# Side-chain choices for a minibinder against a gamma-glutamylcyclotransferase family protein

A tryptophan on a surface loop is the landmark of this site on the target, a gamma-glutamylcyclotransferase family protein from Cytophagales. All effects on binding described here, like the structures behind them, are computed predictions and have not been measured.

Target sequence: MSEYLFTYGTLMKGFDNPFARILQDASEYAGDGHFPGLLYLVSWYPGAVYLEQNPSKVYGEIYKLSEQKELLKQLDEYEDVFEDEKESLYLRKVVPVTRTDGKIIHCWAYLYNQQVHDLPVIPEGDFKKISL

Starting minibinder, 69 residues: QRARSLKQSILYLFERGNREVPLRVRKEEKEDMLKLLREILDEYVVTASDDPKNPKRVRVRIVKKSDLQ

Co-folded model of the target and the binder:
């Protein structure tokens, strides 16, 4: 469906992560963006929820994928996306992402699929800002 | 680098006024995570407890030593 991926966590540029390298080798950076939602610290990685009407935003990077089918298969394994959604750590969904120039791009994003009520919110929704 | 990024994230949350930082950690990563956190956060107490709602996870709790009674 979409040929774009929005990433807000450890897959972004600057993180020492083999899957971030795989993403960059199989894609082209297409700008920075955000979607409405909340960003939580889960562990050494964050998790975001999409909240269409929320004033808070989750910031990240947009990539145009060249080998979409194979790349998303590898990233799904990294993100613990399973056939059983209940057991999945993340779900891969298409969300409208606002790029910094105001253009809306519908991107794949890995949305956190576990309870968040007792996780700390990352106040500015920008994992790069607090981790790098 | 991962350890530095994790430390920075945790310290930032305390700076923003959190009294504790809970993390959700896979059971198989528990001991490595506890060892790491205790090595990089020497002014903090790091404890773990089972997550009754998710048996594959543990809740790791980080609190400043100065905040304990």
């Amino acid at each position: 469906m979409s040929e774009y991926l929005f990433t807000y966590g450890t897959l972004m540029k600057g993180f020492d992560n083999p899957f971030a390298r795989i993403l960059q080798d199989a894609s082209e950076y297409a700008g920075d963006g955000h979607f409405p939602g909340l960003l939580y610290l889960v562990s050494w990685y964050p998790g975001a929820v999409y909240l269409e009407q929320n004033p808070s935003k989750v910031y990240g990077e947009i990539y145009k994928l060249s080998e979409q089918k194979e790349l998303l298969k590898q990233l799904d394994e990294y993100e613990d996306v399973f056939e059983d959604e209940k057991e999945s750590l993340y779900l891969r969904k298409v969300v409208p992402v606002t790029r910094t120039d105001g253009k809306i791009i519908h991107c794949w994003a890995y949305l956190y699929n576990q309870q968040v009520h007792d996780l700390p919110v990352i106040p500015e929704g920008d994992f790069k800002k607090i981790s790098l | 680098q991962r350890a530095r990024s994790l430390k920075q994230s945790i310290l930032y949350l305390f700076e923003r006024g959190n009294r504790e930082v809970p993390l959700r950690v896979r059971k198989e990563e528990k001991e490595d995570m506890l060892k790491l956190l205790r090595e990089i956060l020497d002014e903090y107490v790091v404890t773990a407890s089972d997550d009754p709602k998710n048996p594959k996870r543990v809740r790791v709790r980080i609190v400043k030593k100065s905040d304990l009674q």

The binder's first helix runs from that tryptophan, Trp44, across target Leu41 and Ile130 to Glu124, while its first strand pairs with the backbone of target Val42. Each design makes one substitution in the template, meaning the best design so far.

## Arg24 to Pro

Binder Arg24, in the first strand, makes the backbone hydrogen bond to target Val42. It also bonds to the backbone of Gln115, touches Leu119 and forms a salt bridge with Asp118. With proline, the design ranks far worse and cannot be placed reliably on the target. Proline has no amide hydrogen and no charge, so it probably spoils both strand pairing and salt bridge.

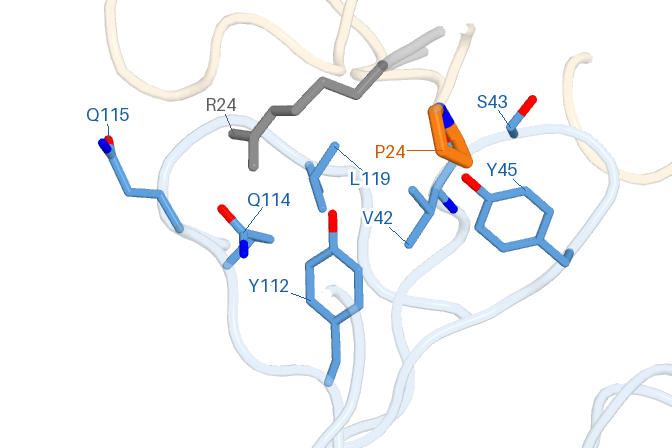
Arg24 to Pro overlaid on the template's pose, with the old side chain gray, the new one orange and target residues, including Val42, Gln115 and Leu119, blue. The close-ups each come from a single predicted structure, whose polar contacts are dashed; some don't hold up in repeat predictions, and the text doesn't count them.

## Ser9 to Tyr

In the first helix, binder Ser9 lies against target Leu41 and Ile130 and hydrogen-bonds to Ser131. Tyrosine makes a far poorer predicted binder. No dependable complex emerges, perhaps because the ring cannot fit where the helix comes so close to the target.

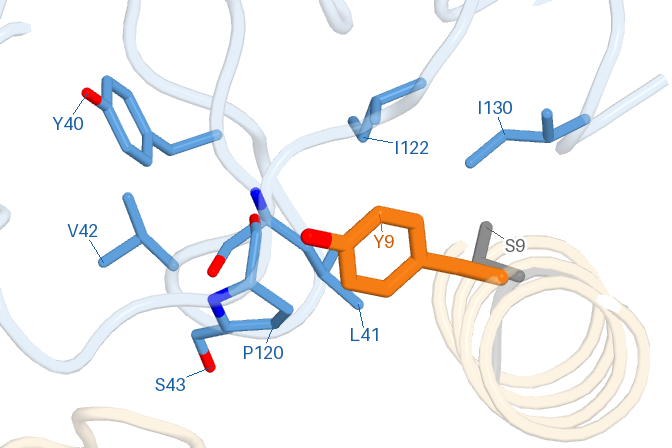
Ser9 to Tyr overlaid on the template's pose, near target Leu41, Ile122 and Ile130.

## Glu29 to Asp

Binder Glu29, in the second helix, only grazes target Trp44. Shortening it to aspartate is predicted to diminish binding. The binder's placement becomes uncertain, which so marginal a contact does not explain.

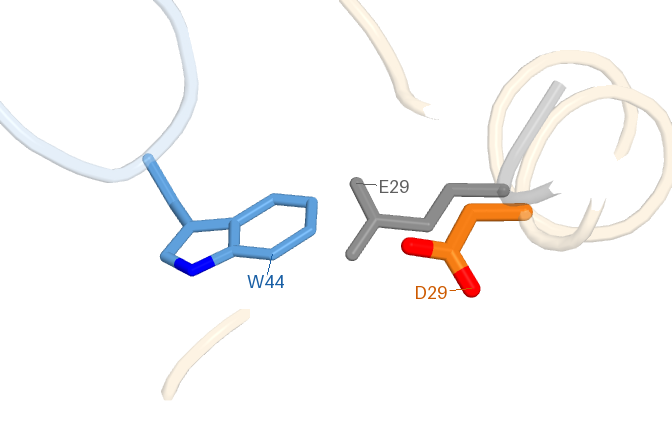
Glu29 to Asp beside target Trp44.

## Lys53 to Asp

Lys53 sits in a binder loop, just brushing target Gln115 and His117. The aspartate design ranks far better and becomes the template.

Asp53 rests against Gln115 and hydrogen-bonds to His117. Nearby, binder Asn54 gains a hydrogen bond to target Gln114; farther off, binder Leu23 meets target Val42 and binder Tyr12 meets target Glu124. Binder Arg24 gives up its bond to the Gln115 backbone and its contact with Leu119. A short hydrogen-bond acceptor seems to suit this polar target loop better than a long, flexible cation.

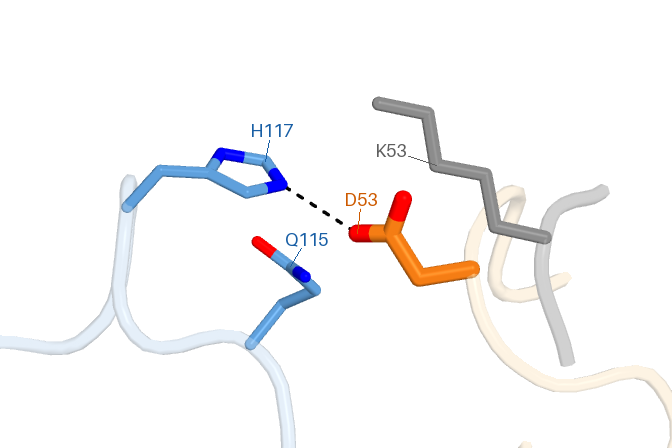
Lys53 to Asp with target Gln115 and His117.

## Pro22 to Glu

Binder Pro22, in the first strand, leans on target Pro120. Glutamate here ranks worse. It brings a negative charge close to target Asp118, and binder Arg59 loses the salt bridge it makes to that residue in the template. The bond from binder Ser9 to target Ser131 also goes. Repulsion, together with lost nonpolar contact, is the likely cause.

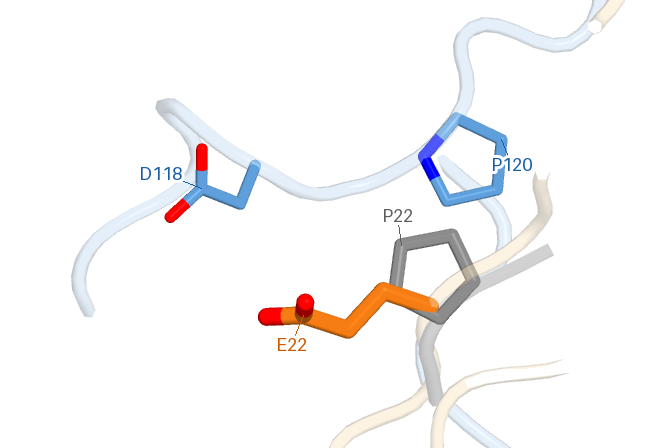
Pro22 to Glu with target Asp118 and Pro120.

## Leu23 to Tyr

Next along the strand, binder Leu23 nestles against target Leu41, Val42 and Ser43. Tyrosine is predicted to diminish binding sharply. The design has no trustworthy bound arrangement, suggesting that the ring is too bulky to sit beside the paired strand.

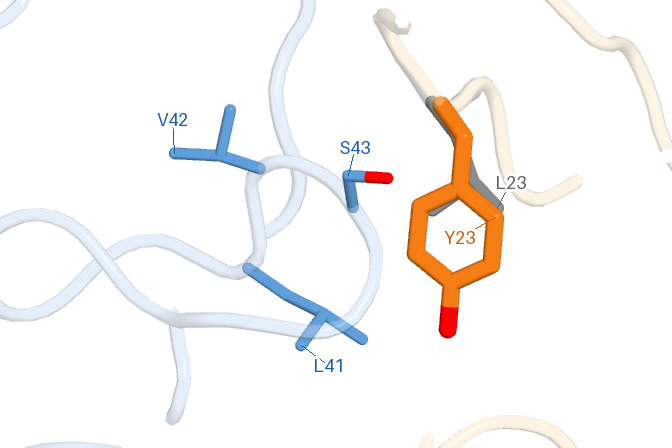
Leu23 to Tyr with target Leu41, Val42 and Ser43.

## Leu23 to Ser

A small polar serine now replaces the binder leucine that covers target Leu41 through Ser43. This design ranks far worse. It too lacks a reliable placement, probably because serine supplies too little nonpolar surface to fill the space.

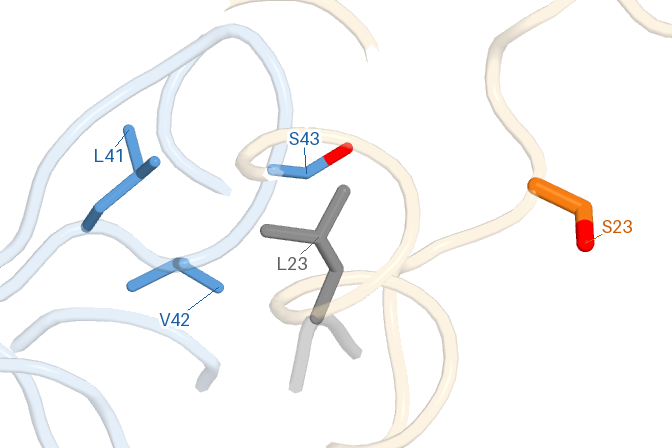
Leu23 to Ser overlaid on the template's pose, with target Leu41, Val42 and Ser43.

## Leu23 to Met

Methionine offers an unbranched hydrophobic chain where binder Leu23 meets target Leu41, Val42 and Ser43. The result is a far poorer predicted binder. Met23 keeps only the Ser43 contact. Binder Ser9 gains a bond to the backbone of target Ile130, but binder Lys56 loses its salt bridge to target Glu87. Leucine's branched shape appears to matter as well as its hydrophobicity.

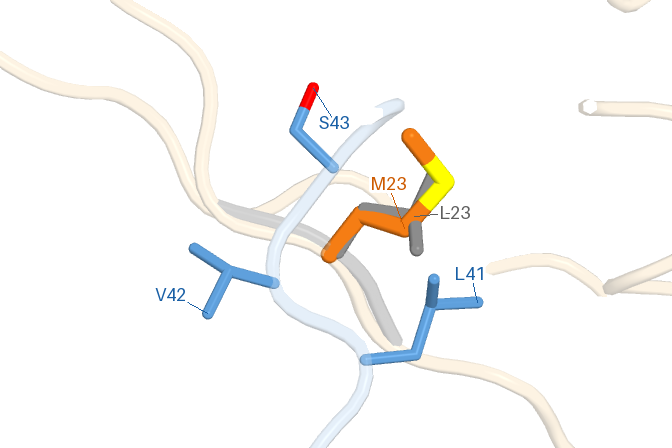
Leu23 to Met with target Leu41, Val42 and Ser43.

## Ser5 to Ile

Binder Ser5, in the first helix, touches target Ser131 and hydrogen-bonds to its backbone. Isoleucine is predicted to boost binding, and it joins Asp53 in the template.

Ile5 still touches Ser131 and also reaches target Phe15, Trp44 and Phe127. Binder Arg4 takes over the bond to the Ser131 backbone, and binder Leu6 meets target Ser43. Covering the aromatic cluster plausibly outweighs the losses: binder Ser9 no longer bonds to Ser131, and binder Tyr12 and Met33 leave target Glu124 and Trp44, respectively.

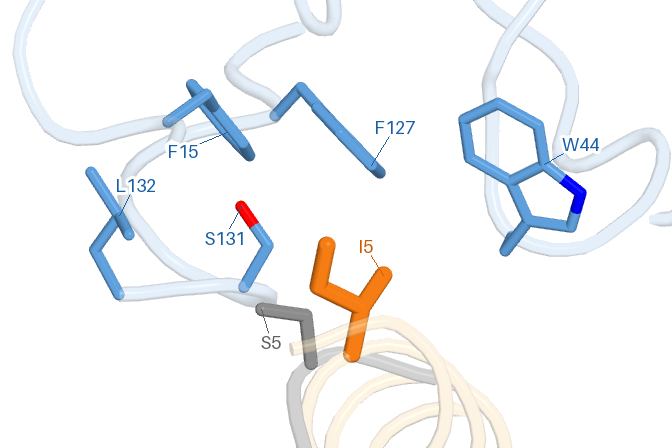
Ser5 to Ile among target Phe15, Trp44, Phe127 and Ser131.

## Leu23 to Met alongside Ile5

In the new template, binder Leu23 still contacts target Leu41, Val42 and Ser43. Methionine again ranks far worse. As before, it touches only Ser43, and this time binder Leu6 parts from that serine while binder Glu20 and Pro22 draw away from target Asp118. The improved helix apparently cannot compensate for a poor fit on the strand.

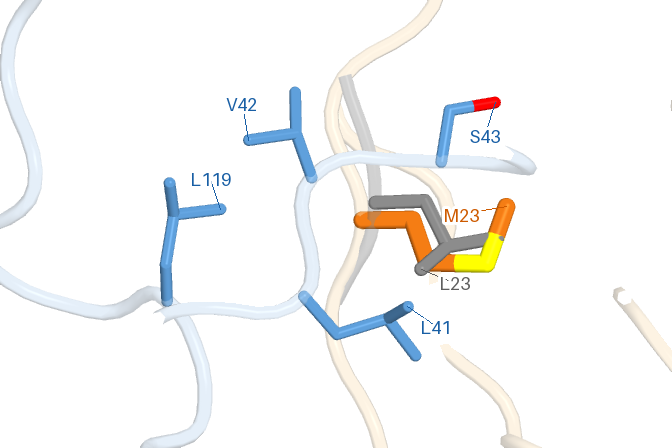
Leu23 to Met with target Leu41, Val42, Ser43 and Leu119.

## Gln8 to Phe

Binder Gln8, in the first helix, makes only glancing contact with target Ile130, Ser131 and Leu132. Phenylalanine gives a poorer predicted binder. The ring merely skims Ile130 and Ser131, so it probably stays largely exposed. Binder Ser9 gains a backbone bond to Ile130, but binder Leu6 separates from target Ser43, as do binder Glu20 and Pro22 from target Asp118.

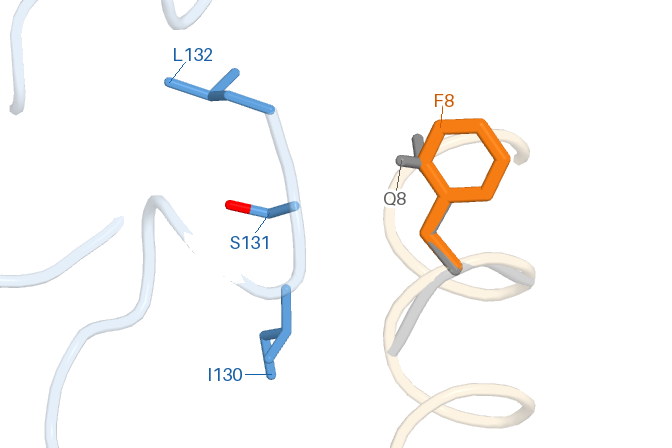
Gln8 to Phe with target Ile130, Ser131 and Leu132.

## Arg16 to Lys

Farther along the helix, binder Arg16 lies on target Pro123 and forms a salt bridge with Glu124. Lysine leaves the ranking essentially unchanged, and the template keeps arginine. Both interactions survive, so either long cation seems adequate.

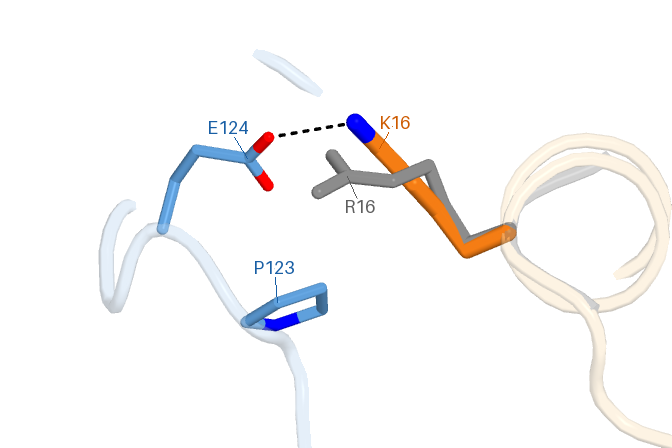
Arg16 to Lys with target Pro123 and Glu124.

## Arg2 to Glu

At the start of the helix, binder Arg2 rests on target Trp44. Reversing its charge is predicted to diminish binding. Glu2 still touches the ring, so the contacts alone do not explain the drop, although an electron-rich indole generally favors a cation over an anion.

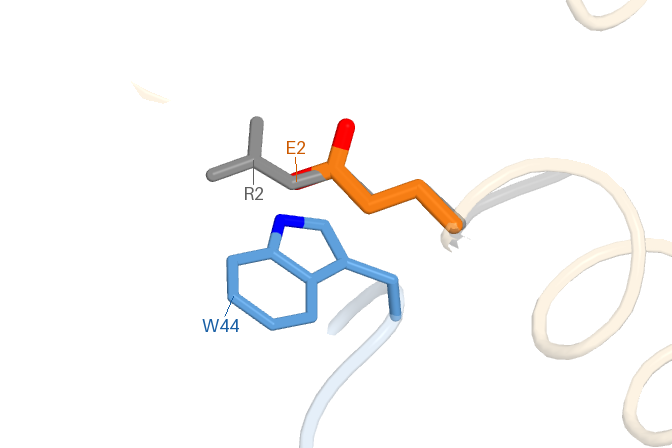
Arg2 to Glu beside target Trp44.

## Asn54 to Glu

Binder Asn54 hydrogen-bonds to target Gln114 from the loop that carries Asp53. With glutamate, the design ranks worse. Glu54 touches Gln114 without bonding to it, which may account for the decline. Other contacts shift too: binder Arg24 and Arg59 settle against target Leu119 and Asp118, respectively, while binder Leu6 leaves target Ser43 and binder Glu20 and Pro22 leave Asp118.

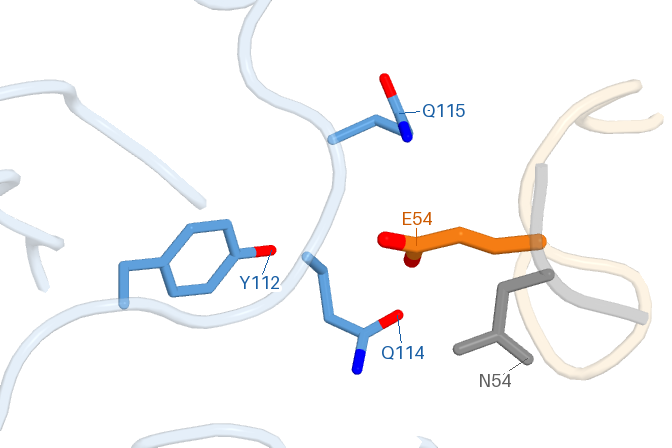
Asn54 to Glu with target Tyr112, Gln114 and Gln115.

## Arg57 to Tyr

Binder Arg57, in the third strand, hydrogen-bonds to target Tyr112 and lies against Gln114. The tyrosine design ranks about level with the template and is not carried forward. Tyr57 only brushes target Leu89, but binder Arg24 now bonds to Tyr112 and the Gln115 backbone and touches Leu119, possibly making up the difference.

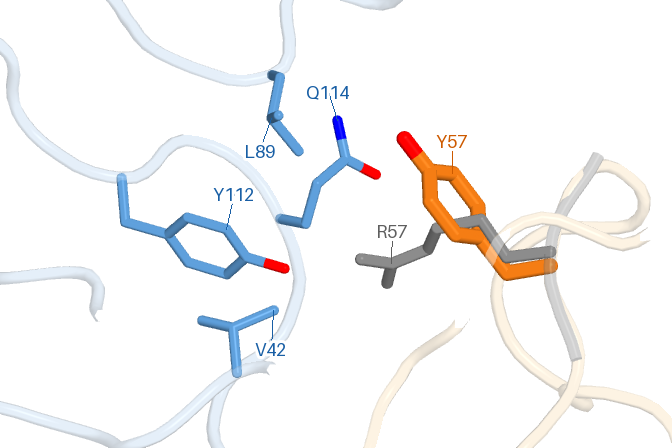
Arg57 to Tyr with target Leu89, Tyr112 and Gln114.

## Ile5 to Leu

Binder Ile5 contacts target Phe15, Trp44, Phe127 and Ser131. Its isomer leucine makes a poorer predicted binder. Leu5 keeps the other contacts but misses Phe127, and binder Arg4 loses its bond to the Ser131 backbone. Binder Glu20 also moves away from target Asp118. Isoleucine's branch near the backbone seems to fit the aromatic cluster more fully.

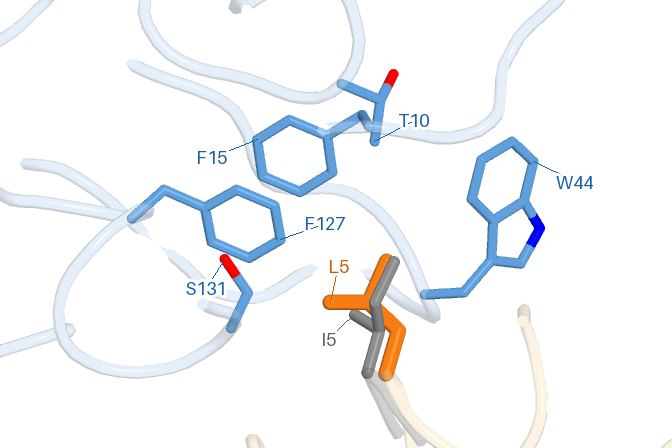
Ile5 to Leu among target Phe15, Trp44, Phe127 and Ser131.

## Gln8 to Asn

This substitution shortens binder Gln8, at the fringe of target Ile130, Ser131 and Leu132, by one methylene. The design ranks better and becomes the template. Asn8 sits against Ser131 and hydrogen-bonds to its backbone, replacing the bond from binder Arg4. The shorter amide probably reaches that backbone with less flexibility to lose.

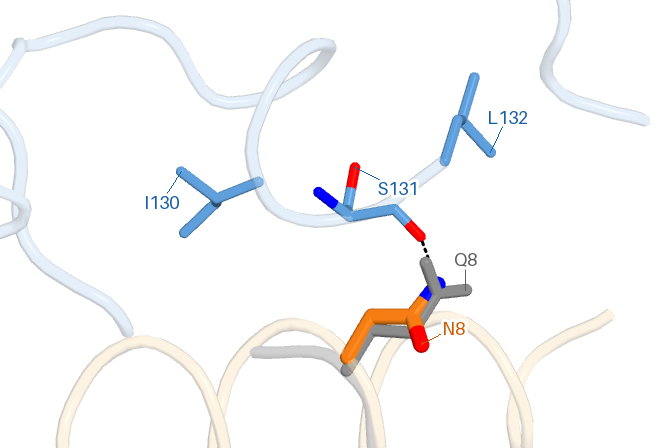
Gln8 to Asn with target Ile130, Ser131 and Leu132.

## Ser5 to Ile, Gln8 to Asn and Lys53 to Asp together

The best design overall carries these three substitutions. It ranks far better than the start, and its interface is predicted with confidence.

Final sequence: QRARILKNSILYLFERGNREVPLRVRKEEKEDMLKLLREILDEYVVTASDDPDNPKRVRVRIVKKSDLQ

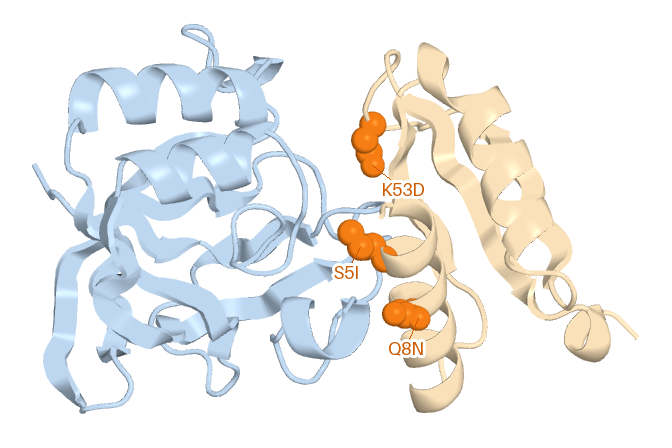
The whole final complex, with the target pale blue, the binder pale orange and the side chains of Ile5, Asn8 and Asp53 as orange spheres.

Along the binder's first helix, the predictions favor isoleucine at position 5 against target Phe15, Trp44 and Phe127, and a short amide at 8 for the Ser131 backbone. They prefer arginine to glutamate at 2 beside Trp44, and small serine to tyrosine at 9 against Leu41. Either arginine or lysine serves at 16, opposite target Glu124.

On the first strand, they favor proline at 22 against target Pro120, leucine at 23 against Leu41 through Ser43, and a residue at 24 that can pair with the Val42 backbone, as arginine does while also reaching Asp118. The target loop from Gln114 to His117 is best met by short polar side chains, aspartate at binder position 53 and asparagine at 54.

The largest predicted losses in binding come from proline at 24, a bulky ring at 9 and every tested replacement of Leu23. Glutamate at 2, 22 or 54, leucine at 5, phenylalanine at 8 and aspartate at 29 cost less, but the predictions disfavor them too.